The binder, a nanobody, covers a largely nonpolar patch on the bacterial tRNA threonylcarbamoyladenosine biosynthesis protein TsaE. Helices contribute a leucine and a tryptophan, loops add isoleucine, proline, phenylalanine and valine, and several acidic residues complete the site.

Target sequence: MKGVHTTRSEEETFGLARRLASGFAGDEVVLLTGELGAGKTVFAKGVAAGAGVADTSRVSSPSFTLVNIYEGRHRVFHVDLYRLDRAQDILDLGWEDMIGRGIVLVEWAEKLPFAVEGLAVRIEPAGDDARRITIG

Starting binder: QVQLQESGGGLVQPGGSLRLSCTASESISSLMVVGWYRQISGKERELVARILTGNGWTDYSDSVKGRFTITRDNTKNTVYLQMNSLKRGDTAVYYCNAKRIRRGTFDEIWGQGTQVTVSS

A model of the two together, with the target as the first chain:
């Protein structure tokens, strides 16, 4: 799945993410980057679906709650750094309790003030409804 | 396996200065946070100072603010603790600590410790 992918709709973006996550062992860290409205939450829904979460209509960016937890074949920790501006708050999110205990999916990963090794996913507009999605 | 090696401890008079060094066996830029903890005899280990490796944000315990400074040198894979205006109450074993998120694991790494003794 590493490489550059072009999607032409939210449905295709969801499908790409589902295929990617269907191969996950269950302890992956996924680092999502891209501007507001690029499709990070659509991608997150796809990852949750591929991880076996049954009803992904409830998957939404946890901007206010910071972390949502979904249960499927694998547990998914859905982290959104959008509202966090202080490095201390990002450091103190409880990473020890998430890493290695499920799939950790981080929206706005460009805001991380420290190294986190994971699968990088960058989502960029590519005209109209198209997206260029770089995995790896 | 990251290894941390402390140096720079020793005996110093009250009001004196010491600089501790913590050198990592791998790039410190791959670590999440590097910090200094101390264990005063008869007490639990406590945070002294820490630095985030990505943006250099620092945090200090109240007992050392204004006297101690943590810095880093990425080219030498080393984090320093400059300790000024030392007091008898700073006598402790000082430990370097690092945290790392790698390949689905959260790692915490400790050095062996270096003794700092403040005595006249």
């Amino acid at each position: 799945m590493k490489g550059v992918h072009t999607t032409r709709s939210e449905e295709e973006t969801f499908g790409l993410a589902r295929r990617l996550a269907s191969g996950f062992a269950g302890d992956e860290v996924v680092l999502l980057t891209g501007e507001l409205g690029a499709g990070k939450t659509v991608f997150a829904k796809g990852v949750a679906a591929g991880a076996g979460v049954a009803d992904t209509s409830r998957v939404s960016s946890p901007s206010f709650t910071l972390v949502n937890i979904y249960e499927g074949r694998h547990r998914v920790f859905h982290v959104d750094l959008y509202r966090l501006d202080r490095a201390q708050d990002i450091l103190d999110l409880g990473w020890e309790d998430m890493i290695g205990r499920g799939i950790v999916l981080v929206e706005w990963a460009e805001k991380l003030p420290f190294a986190v090794e994971g699968l990088a996913v960058r989502i960029e507009p590519a005209g109209d409804d198209a997206r260029r999605i770089t995995i790896g | 396996q990251v290894q941390l090696q402390e140096s720079g401890g020793g005996l110093v008079q009250p009001g004196g200065s010491l600089r501790l060094s913590c050198t990592a066996s791998e790039s410190i830029s791959s670590l999440m946070v590097v910090g200094w903890y101390r264990q005063i005899s008869g007490k639990e280990r406590e945070l002294v100072a820490r630095i985030l490796t990505g943006n250099g944000w620092t945090d200090y315990s109240d007992s050392v603010k204004g006297r101690f400074t943590i810095t880093r040198d990425n080219t030498k894979n080393t984090v320093y603790l400059q300790m000024n205006s030392l007091k008898r109450g700073d006598t402790a074993v000082y430990y370097c600590n690092a945290k790392r998120i790698r390949r689905g694991t959260f790692d915490e790494i400790w050095g062996q410790g270096t003794q700092v003794t403040v005595s006249s």

All structures and binding effects here come from computation, not experiment. Numbering runs sequentially along each chain rather than by an antibody scheme. Each mutant is made from the template, the best binder so far.

Problem: Is G104A, in CDR3, worth pursuing for binding?

Solution: Not for binding, which is predicted to stay about the same. Alanine keeps the backbone hydrogen bond with target G100 and adds contact with target D27, while binder R102 stops resting against target E117. The template is unchanged.

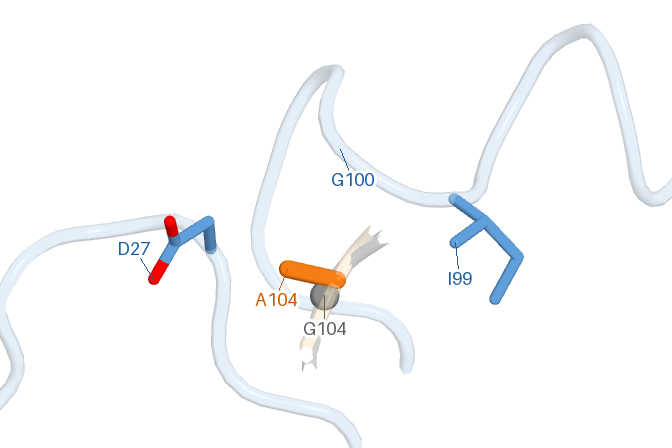
G104A, with the old residue gray, the new one orange, and target D27, I99 and G100 blue. Dashes in these pictures mark polar contacts in a single prediction; some don't hold up in repeat predictions, and the text doesn't count them.

Problem: Is M32I, in CDR1, going to bind the target worse?

Solution: Yes, far worse in the prediction. Methionine reaches target L91, W95 and F114, whereas isoleucine keeps only F114, probably because it is shorter and branched. Binder N55 and I101 also lose backbone hydrogen bonds. Despite a new salt bridge from binder R50 to target D92, the mutation is dropped.

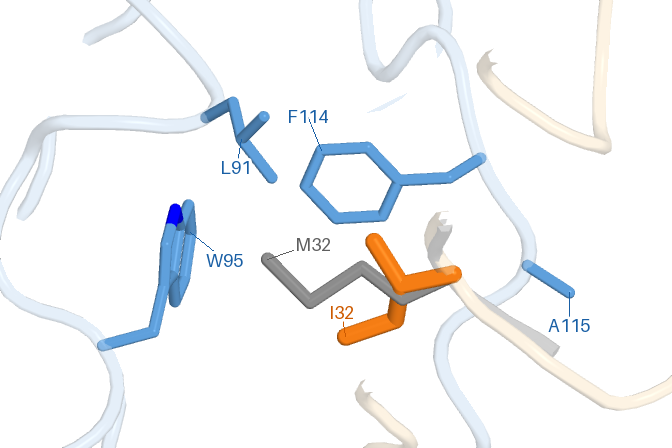
M32I beside target L91, W95, F114 and A115.

Problem: What happens to affinity when S29W, G104R and F106H are introduced?

Solution: Predicted affinity falls sharply, so the template stays. In CDR3, F106 lay against target W95, E96 and I99; histidine hydrogen-bonds to the backbone of the latter two but leaves W95. Binder R104 trades the bond with target G100 for a salt bridge to target D27, and CDR1 position 29 still only grazes the target. Lost nonpolar packing is a plausible cause, though no mutation is isolated.

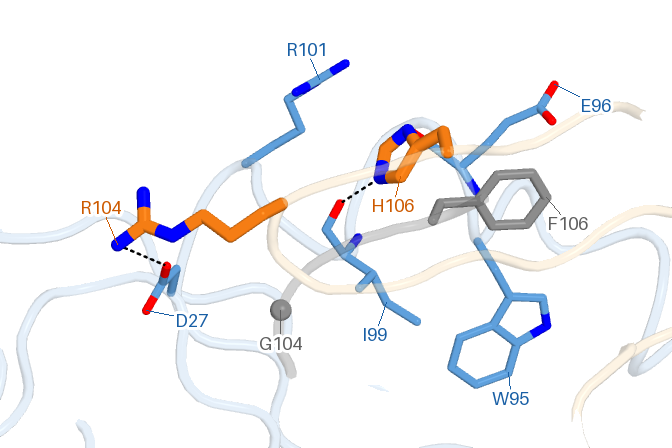
F106H and G104R with target D27, W95, E96 and I99.

Problem: What do M32I, N55W and F106T together do to binding?

Solution: They severely impair predicted binding and are discarded. In the template, M32 and F106 both meet target W95, and N55 in CDR2 meets target P113. The mutant cannot be placed reliably, so its contacts are unknown, although M32I was already damaging alone.

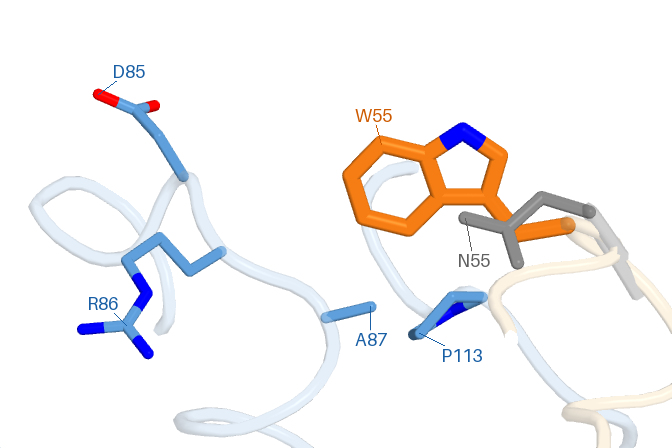
N55W, overlaid on the template's pose, near target D85, R86, A87 and P113.

Problem: What is the expected affinity change for L52Y, in CDR2?

Solution: An increase is predicted. Tyrosine retains leucine's contacts with target A87, L91, P113 and F114 and adds a hydrogen bond to the backbone of target Q88. A ring tipped with a hydroxyl seems to suit this spot, even though binder M32, N55 and W57 each give up an interaction. This mutant becomes the template.

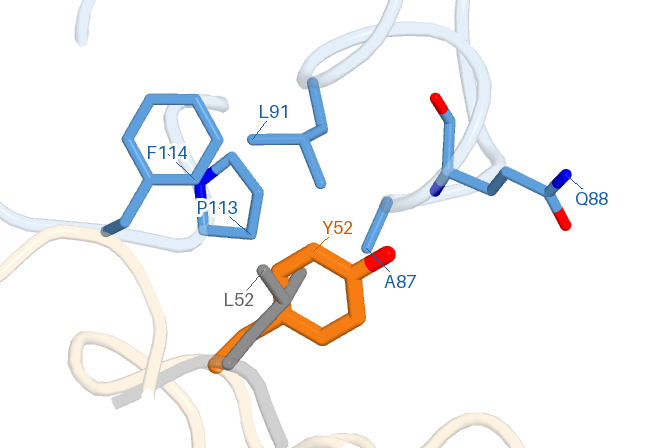
L52Y among target A87, Q88, L91, P113 and F114.

Problem: G104Q and the template bind about equally. True or false?

Solution: True, as modelled. Glutamine leans on target D27, but backbone hydrogen bonds disappear between this position and target G100, and between binder I101 and target E117. Gain and loss may cancel, and glycine stays.

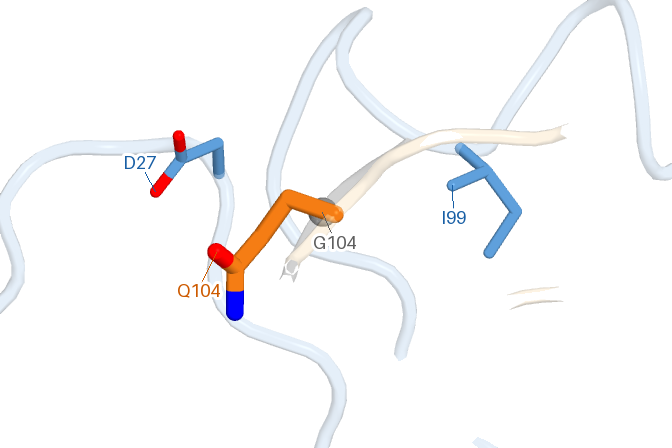
G104Q next to target D27 and I99.

Problem: Is the mutant carrying R50H, T53R and F106Y worth pursuing?

Solution: No, it is predicted to bind far worse. In CDR2, H50 withdraws from target L91, while R53 hydrogen-bonds to the target backbone at L112 and P113. Binder Y52 and G54 lose their own hydrogen bonds, suggesting a disturbed loop. Y106 keeps phenylalanine's partners, but may still share the blame.

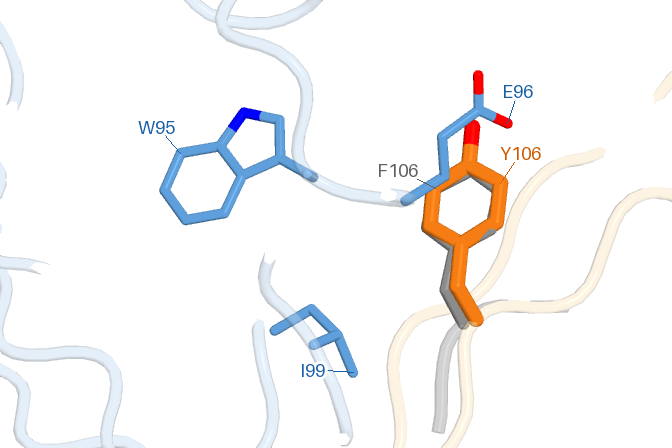
F106Y with target W95, E96 and I99.

Problem: Will W57D, in CDR2, bind the target worse?

Solution: No, computed binding is better, and D57 joins the template. Tryptophan touched target R86 and A87; aspartate touches only A87, and binder N55 regains its backbone hydrogen bond with target P113. The smaller side chain may let the loop settle.

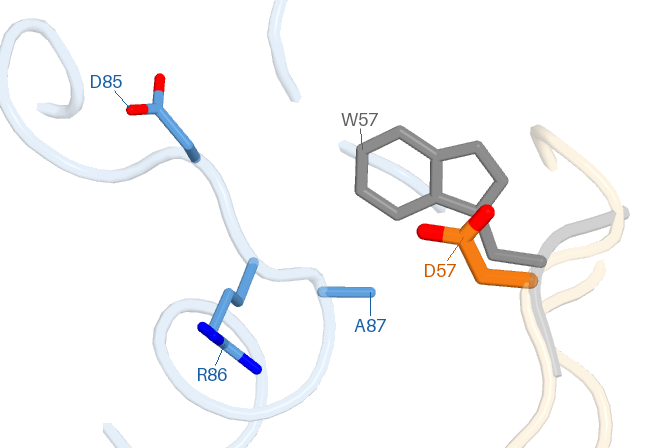
W57D near target D85, R86 and A87.

Problem: How does affinity respond to R100Q, G104S and D107T, all in CDR3?

Solution: Predicted affinity rises, and all three are carried forward. Serine preserves the backbone bond with target G100, contacts target D27 and hydrogen-bonds to its backbone. Binder positions 100 and 107 make no lasting target contact before or after. Serine thus offers the visible explanation, but its share cannot be separated from theirs.

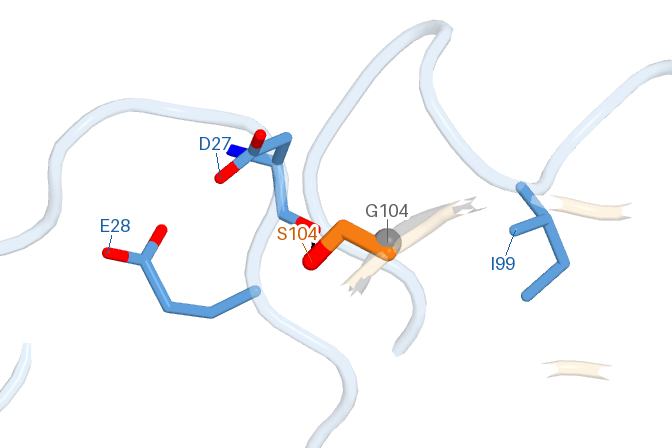
G104S beside target D27, E28 and I99.

Problem: What does combining S30I, D57L and F106S do to binding?

Solution: It greatly weakens modelled binding, and the template stands. Serine at 106 keeps target E96 but loses W95 and I99, probably leaving nonpolar surface uncovered. Binder L57 only brushes target A87, and I30 loses a faint contact with target A115. Packing by binder R50, Y52 and I101 also thins.

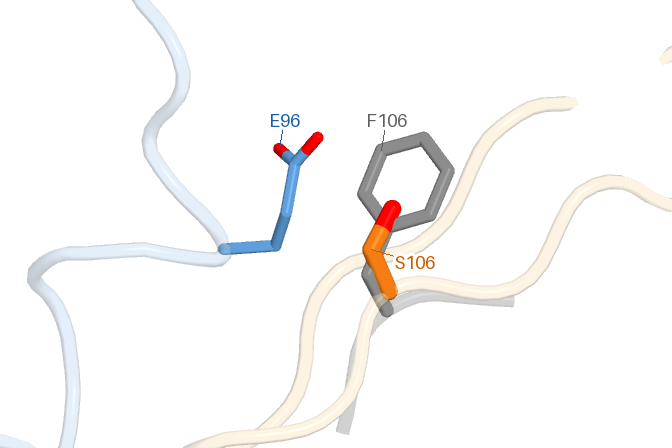
F106S near target E96, with the template overlaid on the mutant's pose.

Problem: What affinity change is expected from Y52L?

Solution: A predicted decrease, so tyrosine stays. Leucine touches target Q88 but loses the hydrogen bond to its backbone, along with the contact to target F114. New polar bonds from binder R50 to target Q88 and D92 apparently cannot compensate.

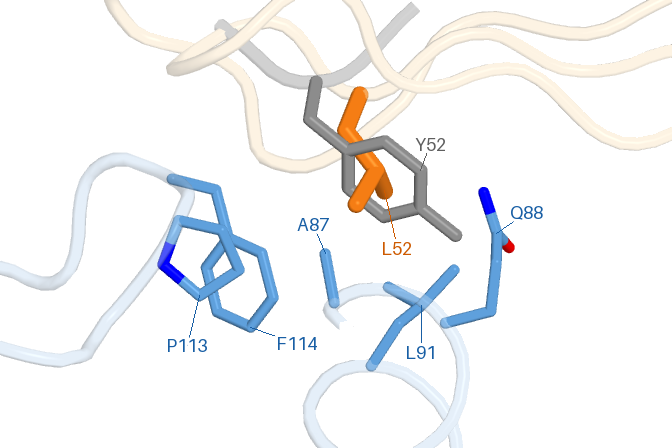
Y52L among target A87, Q88, L91, P113 and F114.

Problem: A mutant with M32F, S104G and F106Y binds about as well as the template. True or false?

Solution: False; it is predicted to bind far worse and is set aside. F32 keeps target F114 but exchanges W95 for L91, glycine gives up target D27, and Y106 keeps the same neighbors. Losing the W95 and D27 contacts may matter, as may tyrosine's added hydroxyl.

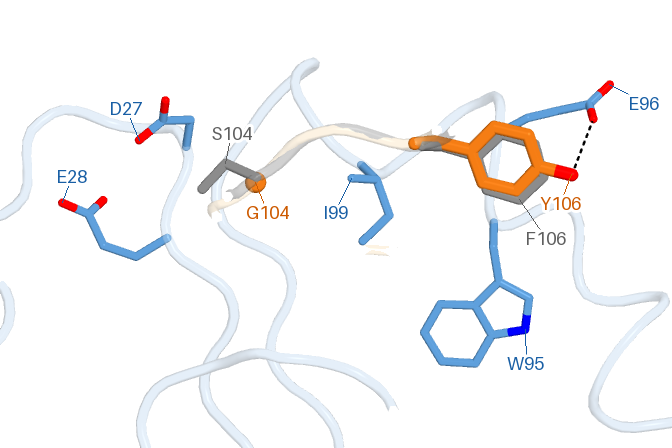
F106Y and S104G with target D27, W95, E96 and I99.

Problem: Are M32F, K99R and S104G together worth pursuing?

Solution: No, computed binding is far worse. The template's M32 contacts target W95 and F114, its S104 engages target D27, and its CDR3 residue K99 skims target L91. No dependable arrangement emerges for the mutant, so contacts cannot explain the drop.

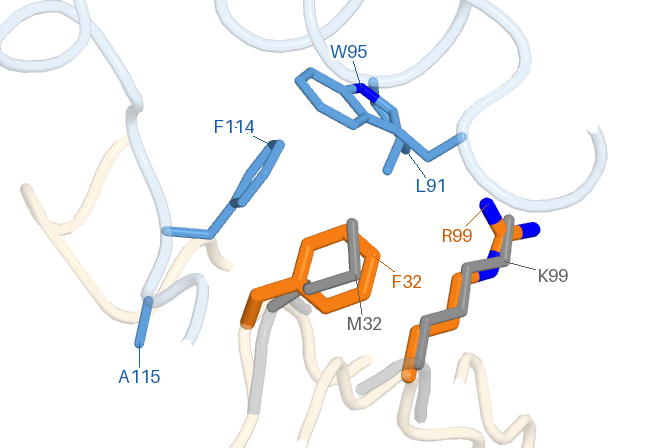
M32F and K99R with target L91, W95, F114 and A115.

Problem: Is a mutant with S30R, T53A and T105S going to bind worse?

Solution: Yes, it is predicted to, and is not kept. All three positions sit at the fringe of the interface before and after. Binder L31 gains a backbone hydrogen bond with target A115, while binder I101 loses one with target E117. That exchange does not clearly account for the decline.

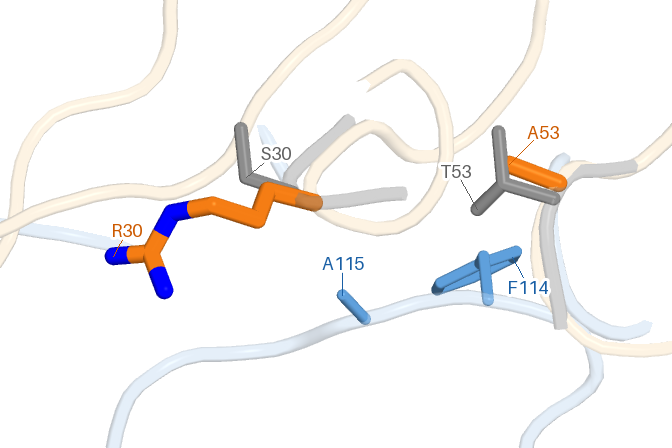
T53A and S30R near target F114 and A115.

Problem: What happens to affinity with R50Q?

Solution: Predicted affinity holds roughly steady, and the template keeps arginine. Glutamine scarcely reaches target L91, where arginine rested, and binder D59 picks up contact with target Q88. Arginine's packing here appears dispensable.

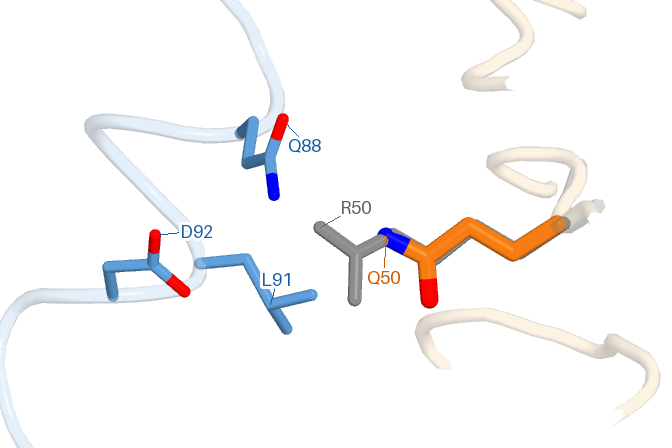
R50Q beside target Q88, L91 and D92.

The best design overall carries L52Y, W57D, R100Q, G104S and D107T. Its interface is modelled with confidence, and it is predicted to bind far better than the starting nanobody.

Final binder: QVQLQESGGGLVQPGGSLRLSCTASESISSLMVVGWYRQISGKERELVARIYTGNGDTDYSDSVKGRFTITRDNTKNTVYLQMNSLKRGDTAVYYCNAKQIRRSTFTEIWGQGTQVTVSS

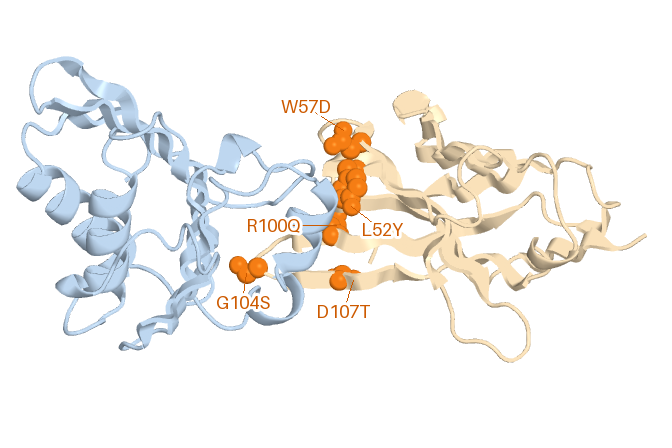
The final complex, with the target pale blue, the binder pale orange, and side chains that differ from the start as orange spheres.

The predictions favor a binder that covers the target's nonpolar patch and hydrogen-bonds to the nearby backbone. Flexible M32 lies on target W95 and F114, V33 on target L91, and I101 and F106 on target W95 and I99. Tyrosine beats leucine at binder position 52, where it also reaches the backbone of target Q88, and aspartate beats tryptophan at 57. Small, polar serine is favored at 104, at least alongside Q100 and T107, while position 50 tolerates glutamine.

The predictions argue against isoleucine at 32 and advise caution with any replacement of M32 or F106. Every mutant altering either fares far worse, although only M32I is tested alone.